Editing a minibinder against a DUF192 domain-containing protein from Conexibacter

Target sequence: MCPNRLLPLARQPLLPPLDRLDARRAATPLARLRGLAGIAPDEVAATTALLLPRTRSIHTFAMRFPLDLVWIGHDGRAVRIDAAVPPRRLRACARAAEVLELPAGTALVARLRPGAPVR

Starting binder: MKDDKKTVKKARKLVERFYKEFKDDKTGREYFKSEEDLFKLLDKKEISVRQAVRFVIKLAEIFLEYYEEKYKDEEKIKALKKIIKELRKLLQ

This is the structural model for those sequences.
């Protein structure tokens, strides 16, 4: 089930096998700032994901669970994957055009490698 | 960016000014409690001053987009542009 705060956001199509994710797009500046911050661990599903467009850096300051990050280049391919990033951290990827955030431990992301098409 | 005491002190003051200017802003402060955590990470040397400055620039740029797009508040826009410019000089 999608967290209530994410329901108003437009769906973000992704390429298989990531198309099984319930991915949403953080199109506004505030949505990009918030990311998945503040959402309770029991509100997220294994398929929950949020794409932050035009984003090369993220924070986890208000996160209530660790994140997996898929940094996506301008060609729509993964350029770097950061697993299990704990709360209260900063991460950046200069080569990225955008980043996909999801709760850590998602099996679909565990098999993802740099160069894989994401969108 | 230099990691001496003078540069760190200037960066800290600029970051504090950003948060002070926007602490009552419903759109930013309500959704984000980063100042205390940011300074804790910096004080514990878990992040560099460069990382902290880059983070605040990111926040300021997001607020700038928001104010330019939605509120069109020229005083806030001008303040954000000035803070971003000063912070970017520290990264040089």

All structures and outcomes here are computed rather than measured, with each effect judged by comparing predicted interfaces.

1. What happens with L59A and Y66A in binder helix 3, where L59 rests against target L33 and Y66 grazes target L30? Prediction: The pair ranks worse. No reliable binding pose emerges, perhaps because alanines leave these nonpolar target residues uncovered. Edits carry forward only when they rank better, so the starting binder remains the parent sequence.

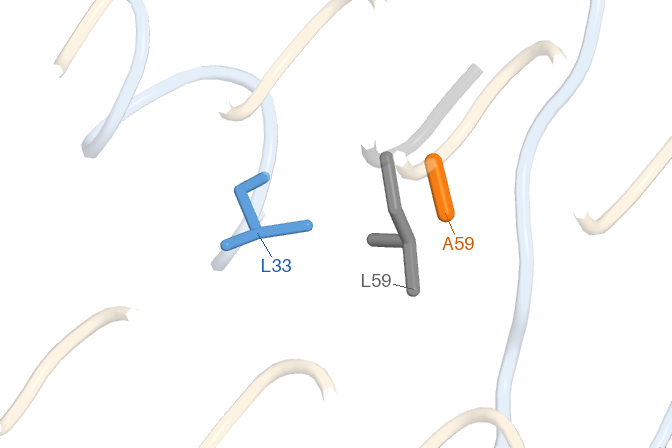
L59A overlaid on the parent pose near target L33, with the old side chain gray, the new one orange and the target blue. Here and below, any dashes link polar atoms that lie close in one sampled model; the text goes by what most predictions agree on, which may be fewer bonds.

2. Also in helix 3, F63 touches target L33 and E65 forms a salt bridge with target R32. How do F63M and E65M fare? Prediction: They are predicted to weaken binding. The binder's placement becomes uncertain. Methionine cannot pair with arginine's positive charge, a plausible cost, though this round does not separate the two edits.

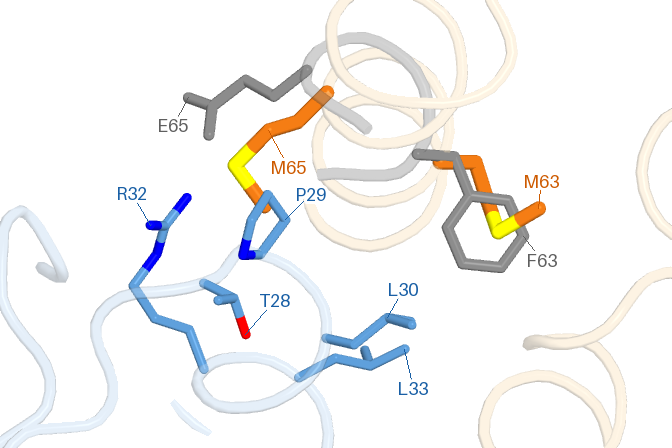
F63M and E65M overlaid on the parent pose near target R32 and L33.

3. In helix 2, D37, L38 and L41 all meet target F61, and D37 pairs with target R88. What follows from D37Y, L38Y and L41D? Prediction: The design ranks worse. It has no dependable pose. Two large rings may crowd the site, while aspartate brings a charge to a greasy contact.

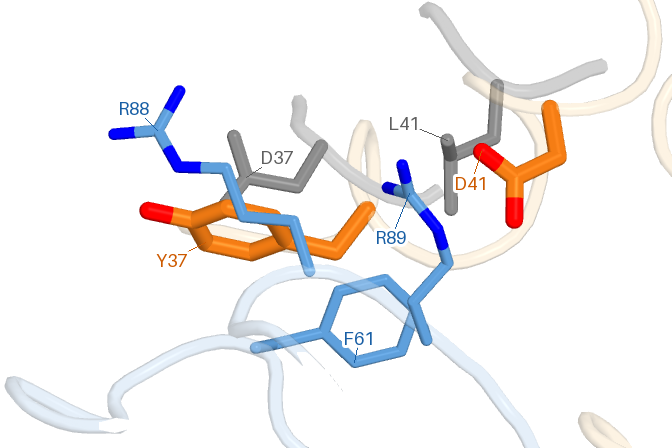
D37Y and L41D overlaid on the parent pose near target F61, R88 and R89.

4. What about T27G and Y66L, given that T27 in helix 2 has no steady partner and Y66 only brushes target L30? Prediction: Binding is expected to weaken. With the pose unresolved, contacts offer no explanation, although glycine's flexibility may destabilize the helix.

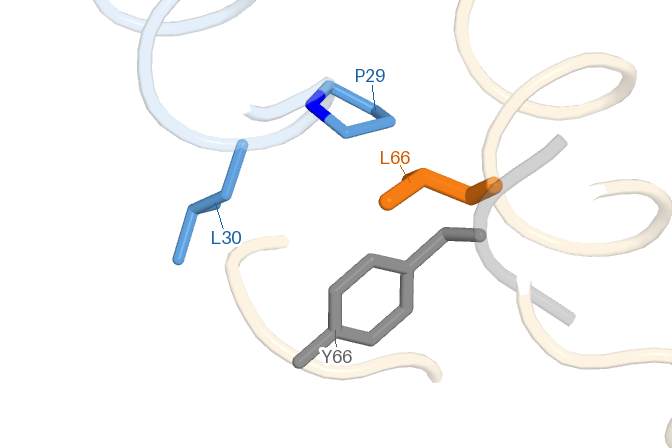
Y66L beside target P29 and L30.

5. F32 in helix 2 makes no lasting target contact, while L59 leans on target L33. What do F32M and L59F do? Prediction: Together they rank worse. The complex is too uncertain to read. The added ring might not fit, or the lost ring might support the binder's own fold.

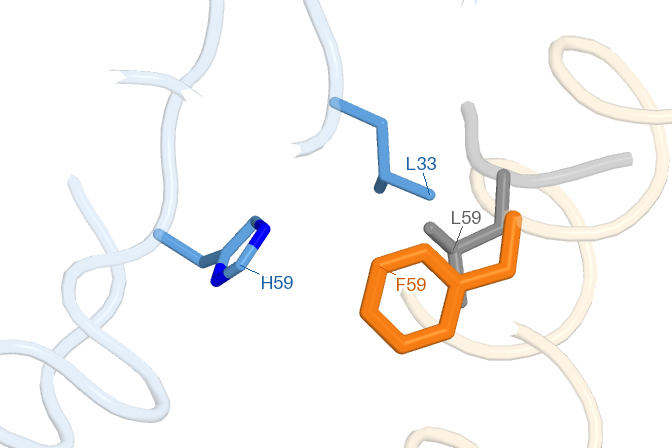
L59F beside target L33 and H59.

6. E65L removes the charge paired with target R32, and Y66F takes the hydroxyl off the ring near target L30. Which way does the design move? Prediction: It ranks worse. No trustworthy pose results, and the missing negative charge is again a reasonable suspect.

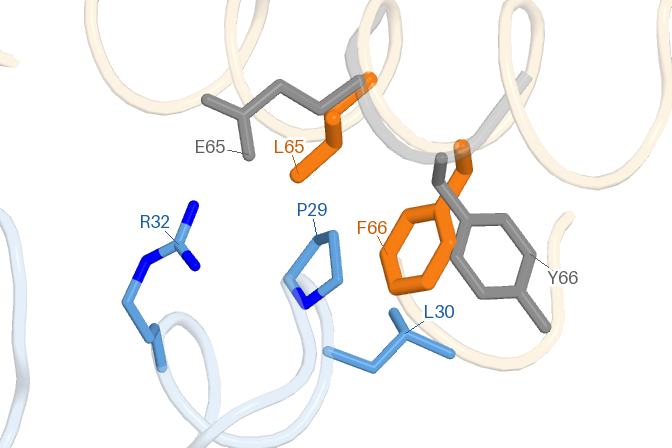
E65L and Y66F overlaid on the parent pose near target P29, L30 and R32.

7. In helix 3, K58 skims target T55 and S57, and L59 contacts target L33. What comes of K58H and L59K? Prediction: The pair ranks better and enters the parent sequence. H58 settles against target T55 and S57, hydrogen bonding to the latter's backbone, while K59 lies against target H59. Binder I62, E65 and E69 gain contacts with target R32, R54 and P29, respectively. Histidine may anchor the helix to the target strand, though the two edits share the credit.

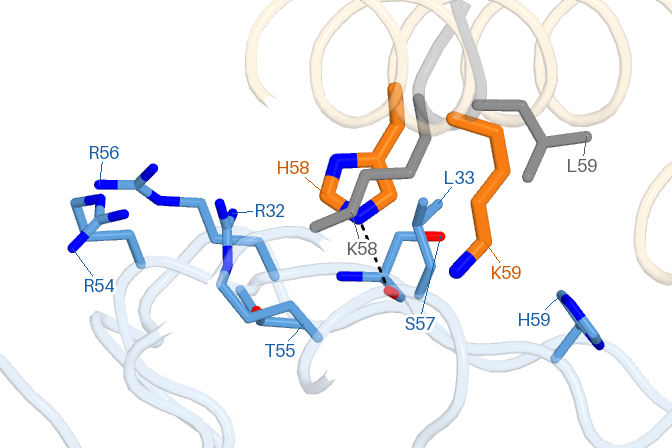
K58H and L59K among target L33, T55, S57 and H59.

8. S34 and D37 in helix 2 both touch target F61, and D37 bridges to target R88. How do S34V and D37M compare? Prediction: They are predicted to strengthen binding, and both are kept. V34 reaches target H59 as well as F61. M37 retains target F61 without the salt bridge, while binder L38 and F55 lose touch with that ring. Nonpolar side chains plausibly suit this aromatic patch well enough to outweigh the lost charge pair.

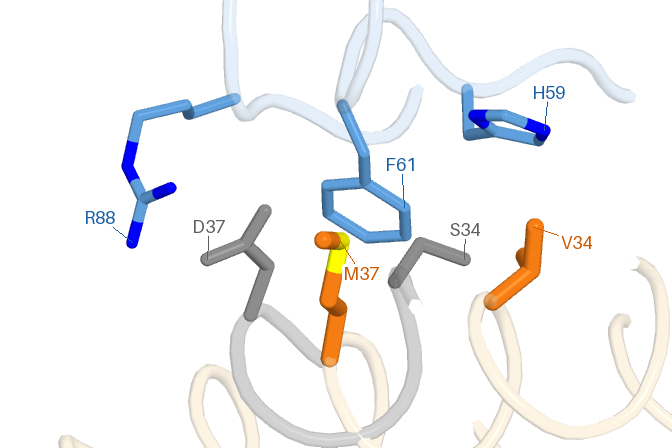
S34V and D37M near target H59, F61 and R88.

9. Binder M37 touches target F61, E61 grazes target R56, and E65 meets target P29 while pairing with target R32 and R54. What is the effect of M37N, E61I and E65Q? Prediction: This variant ranks worse. N37 still touches target F61, and I61 has no steady partner. Q65 keeps target P29 but trades its salt bridges for a hydrogen bond to target R32, probably a poor substitute between two arginines.

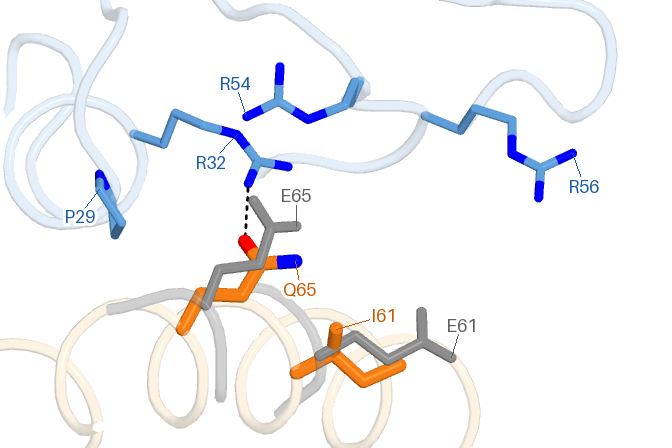
E65Q and E61I with target P29, R32, R54 and R56.

10. K59 now only brushes target R32, L33, S57 and H59, while E69, further along helix 3, rests on target P29. Where do K59Q and E69L leave the design? Prediction: It ranks about the same, so the parent sequence stands. Q59 lightly touches target L33 and H59, and L69 keeps target P29, suggesting that neither charge is essential.

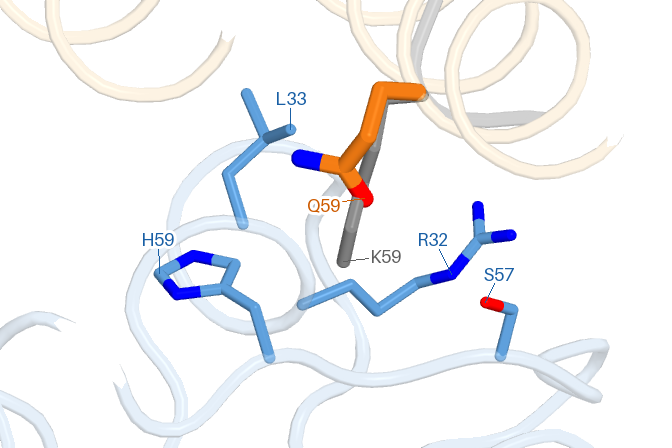
K59Q near target R32, L33, S57 and H59.

11. And F63H with E69Y, where F63 just reaches target L33 and E69 lies on target P29? Prediction: The ranking is essentially unchanged, and neither edit is kept. H63 sits more fully against target L33, but Y69 loses steady contact. Gains and losses may cancel.

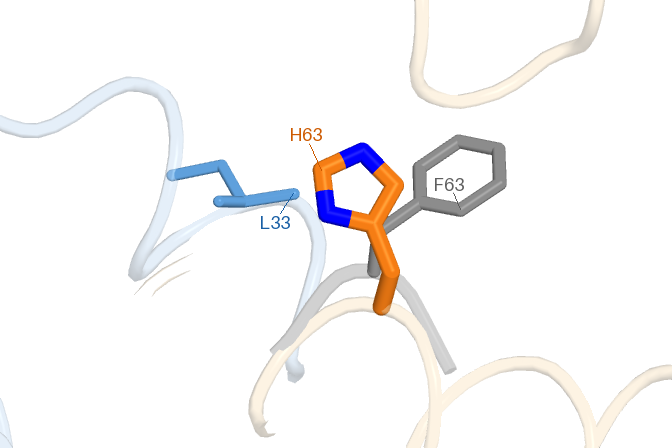
F63H beside target L33.

12. Binder V34 contacts target H59 and F61, Q51 has no steady partner, and F55 in helix 3 spans target S57, I58, H59 and L90. What do V34T, Q51A and F55W bring? Prediction: The design ranks far worse. T34 loses target F61, W55 keeps only target H59 and L90, and binder H58 loses a backbone hydrogen bond to target R56. Tryptophan may be too bulky for the strand surface, and threonine too polar for the aromatic patch.

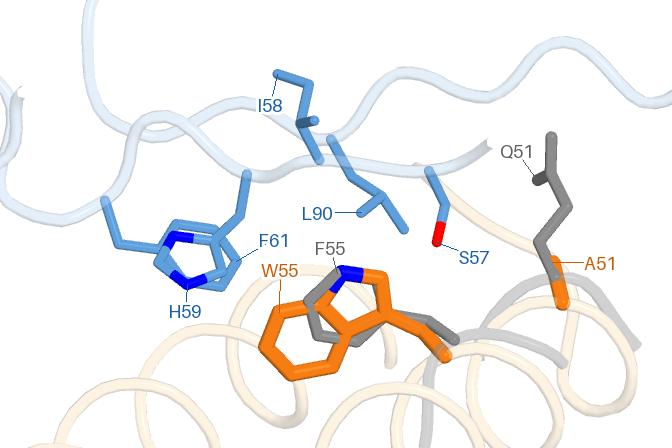
F55W and Q51A near target S57, I58, H59, F61 and L90.

13. Neither binder T7 in helix 1 nor binder R54 in helix 3 holds a steady target contact. Do T7A and R54D matter? Prediction: They rank better and join the parent sequence. D54 forms a salt bridge with target R56, while A7 stays out of contact. Reversing the charge near an arginine is the likelier cause, although it is not tested alone.

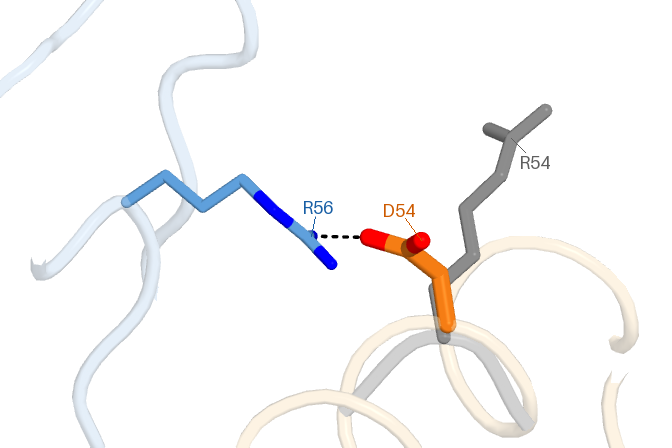
Binder R54D beside target R56.

14. H58 lies along target T55, R56 and S57, hydrogen bonding to the R56 backbone, and Y66 now covers target P29, L30 and L33. How do H58Y and Y66I fare? Prediction: They are predicted to weaken binding greatly. Y58 still hydrogen bonds to target R56 but loses target T55, and the D54 salt bridge disappears. I66 retains only target P29. The longer ring at 58 may disturb the polar network, while isoleucine covers less of the target helix.

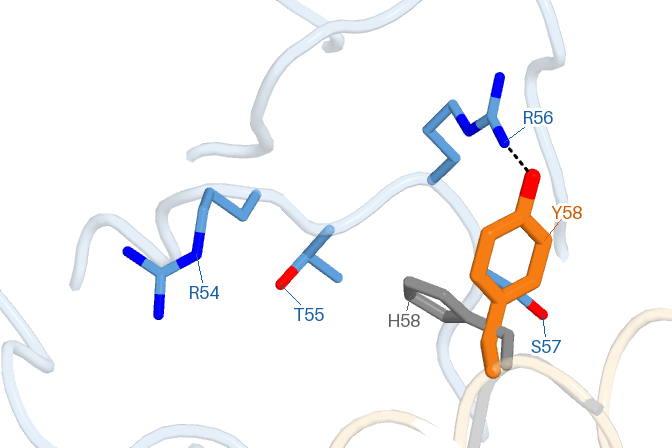
H58Y with target R54, T55, R56 and S57.

15. K59 skims target L33 and H59, and E65 touches target P29 while bridging target R32 and R54. What results from K59L and E65W? Prediction: The pair ranks far worse. The binder cannot be placed reliably. Since an uncharged residue at 59 is tolerated in round 10, suspicion falls mainly on swapping glutamate for a bulky neutral ring, though leucine may contribute.

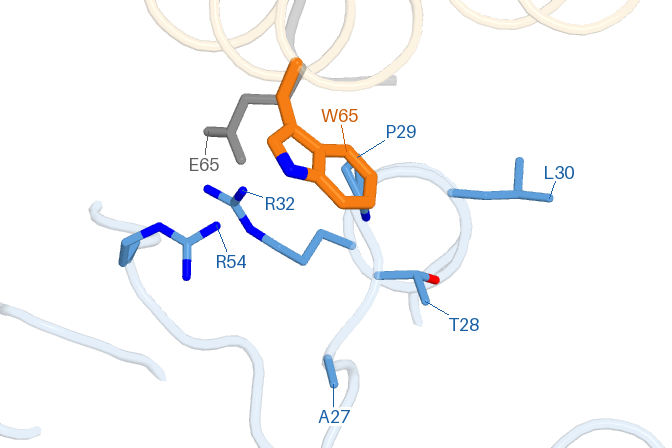
E65W overlaid on the parent pose near target P29, R32 and R54.

16. Binder loop residue I47 touches target L90, while binder L38 in helix 2 and R88 in helix 4 lack steady partners. What about L38A, I47V and R88K? Prediction: The set ranks better and carries forward. A38 grazes target F61 and L90, V47 keeps target L90, and K88 remains out of contact. Binder L41 gains target R89. Smaller side chains may let this region settle closer.

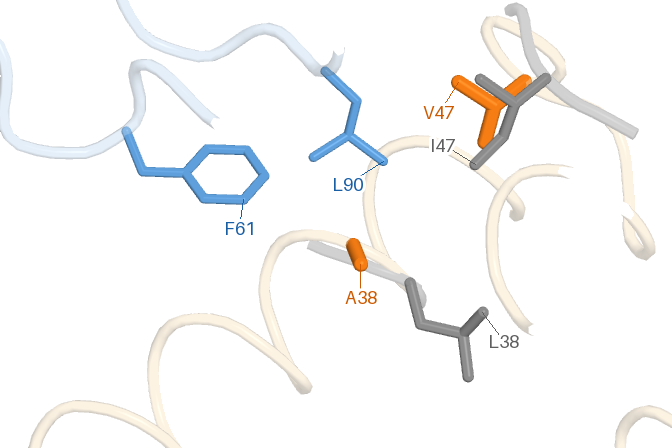
L38A and I47V near target F61 and L90.

17. F55 sits against target I58, H59, F61 and L90, and E65 still engages target P29, R32 and R54. What happens with F55N and E65K? Prediction: Modelled binding weakens sharply. N55 hydrogen bonds to target S57 but keeps only L90 of its former partners, and K65 has no steady contact. Lost nonpolar packing and repulsion from the target arginines probably both contribute.

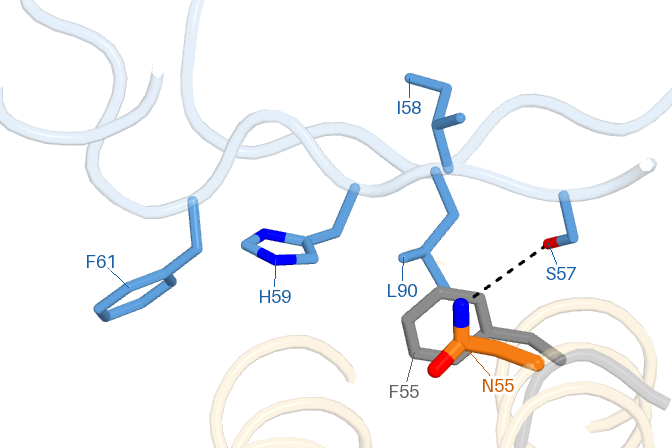
F55N among target S57, I58, H59, F61 and L90.

18. E35 in helix 2 and Q92 at the binder's end have no lasting target contacts. Do E35F and Q92E change anything? Prediction: They rank better and are kept. Neither new residue steadily touches the target. Binder T27 and E30 gain contacts on the target helix around L30, while binder I62 and F63 lose target L33. Similar shifts accompany the decline in round 17, so the contacts do not explain this result.

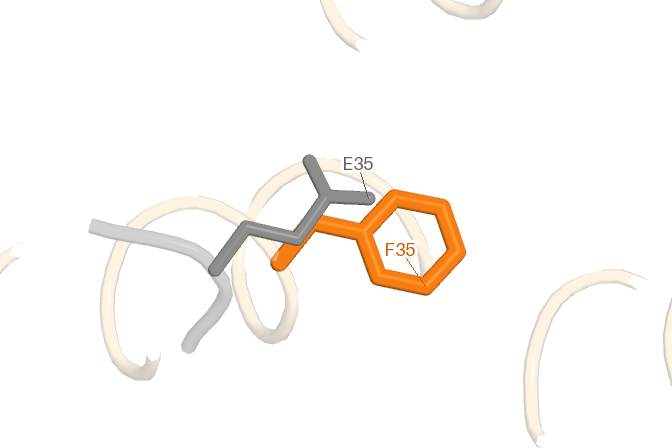
E35F, with no target residue close enough to draw.

19. L41 in helix 2 contacts target F61, R88, R89 and L90. What does L41A do by itself? Prediction: It is predicted to strengthen binding and is kept. A41 touches only target F61, but binder A38, E46 and V47 gain packing against target F61, R88 and R89, respectively. The smaller side chain apparently makes room for its neighbors.

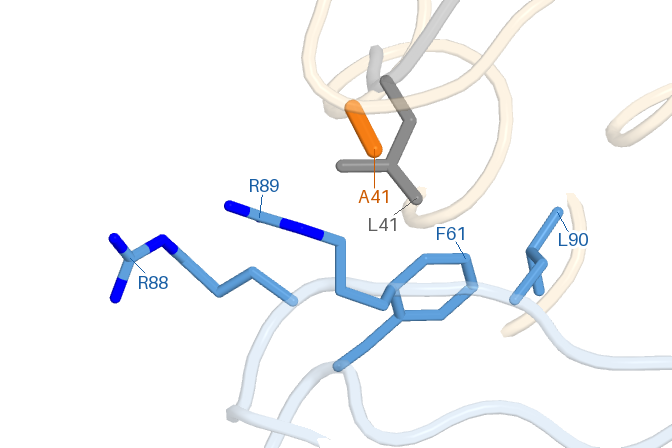
L41A near target F61, R88, R89 and L90.

The best design overall comes from round 19 and ranks far better than the start, with a confidently predicted interface. It carries T7A, S34V, E35F, D37M, L38A, L41A, I47V, R54D, K58H, L59K, R88K and Q92E.

Final binder: MKDDKKAVKKARKLVERFYKEFKDDKTGREYFKVFEMAFKALDKKEVSVRQAVDFVIHKAEIFLEYYEEKYKDEEKIKALKKIIKELKKLLE

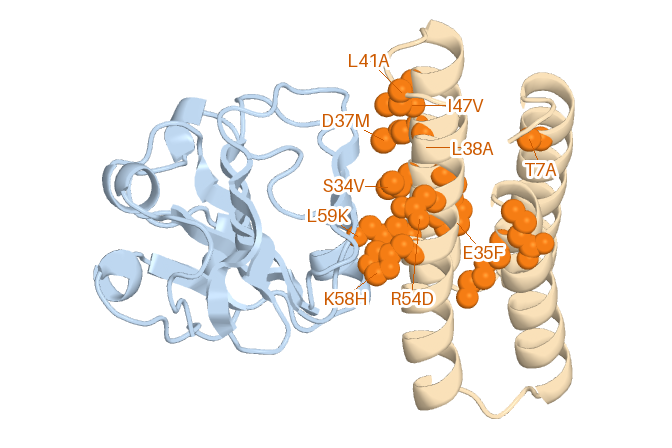
The final complex, with the target pale blue, the binder pale orange and side chains that differ from the start as orange spheres.

What, then, does this target want? Around target H59, F61 and L90, the predictions favor nonpolar side chains of the right size: phenylalanine at binder position 55, valine at 34 and 47, methionine at 37, and alanine at 38 and 41. They favor histidine at 58 for hydrogen bonding to the target backbone, and acids facing the arginines, with D54 at target R56 and E65 at target R32 and R54. In the final model, binder E46 also pairs with target R88, while T27, Y31 and Y66 cover target P29.

The predictions disfavor designs that remove the acid at 65, replace F55 with tryptophan or asparagine, put tyrosine at 58, or crowd target F61 with large rings and charge. Positions 63 and 69 appear more tolerant. Only L41A is tested alone, so the other preferences are inferences from combined edits.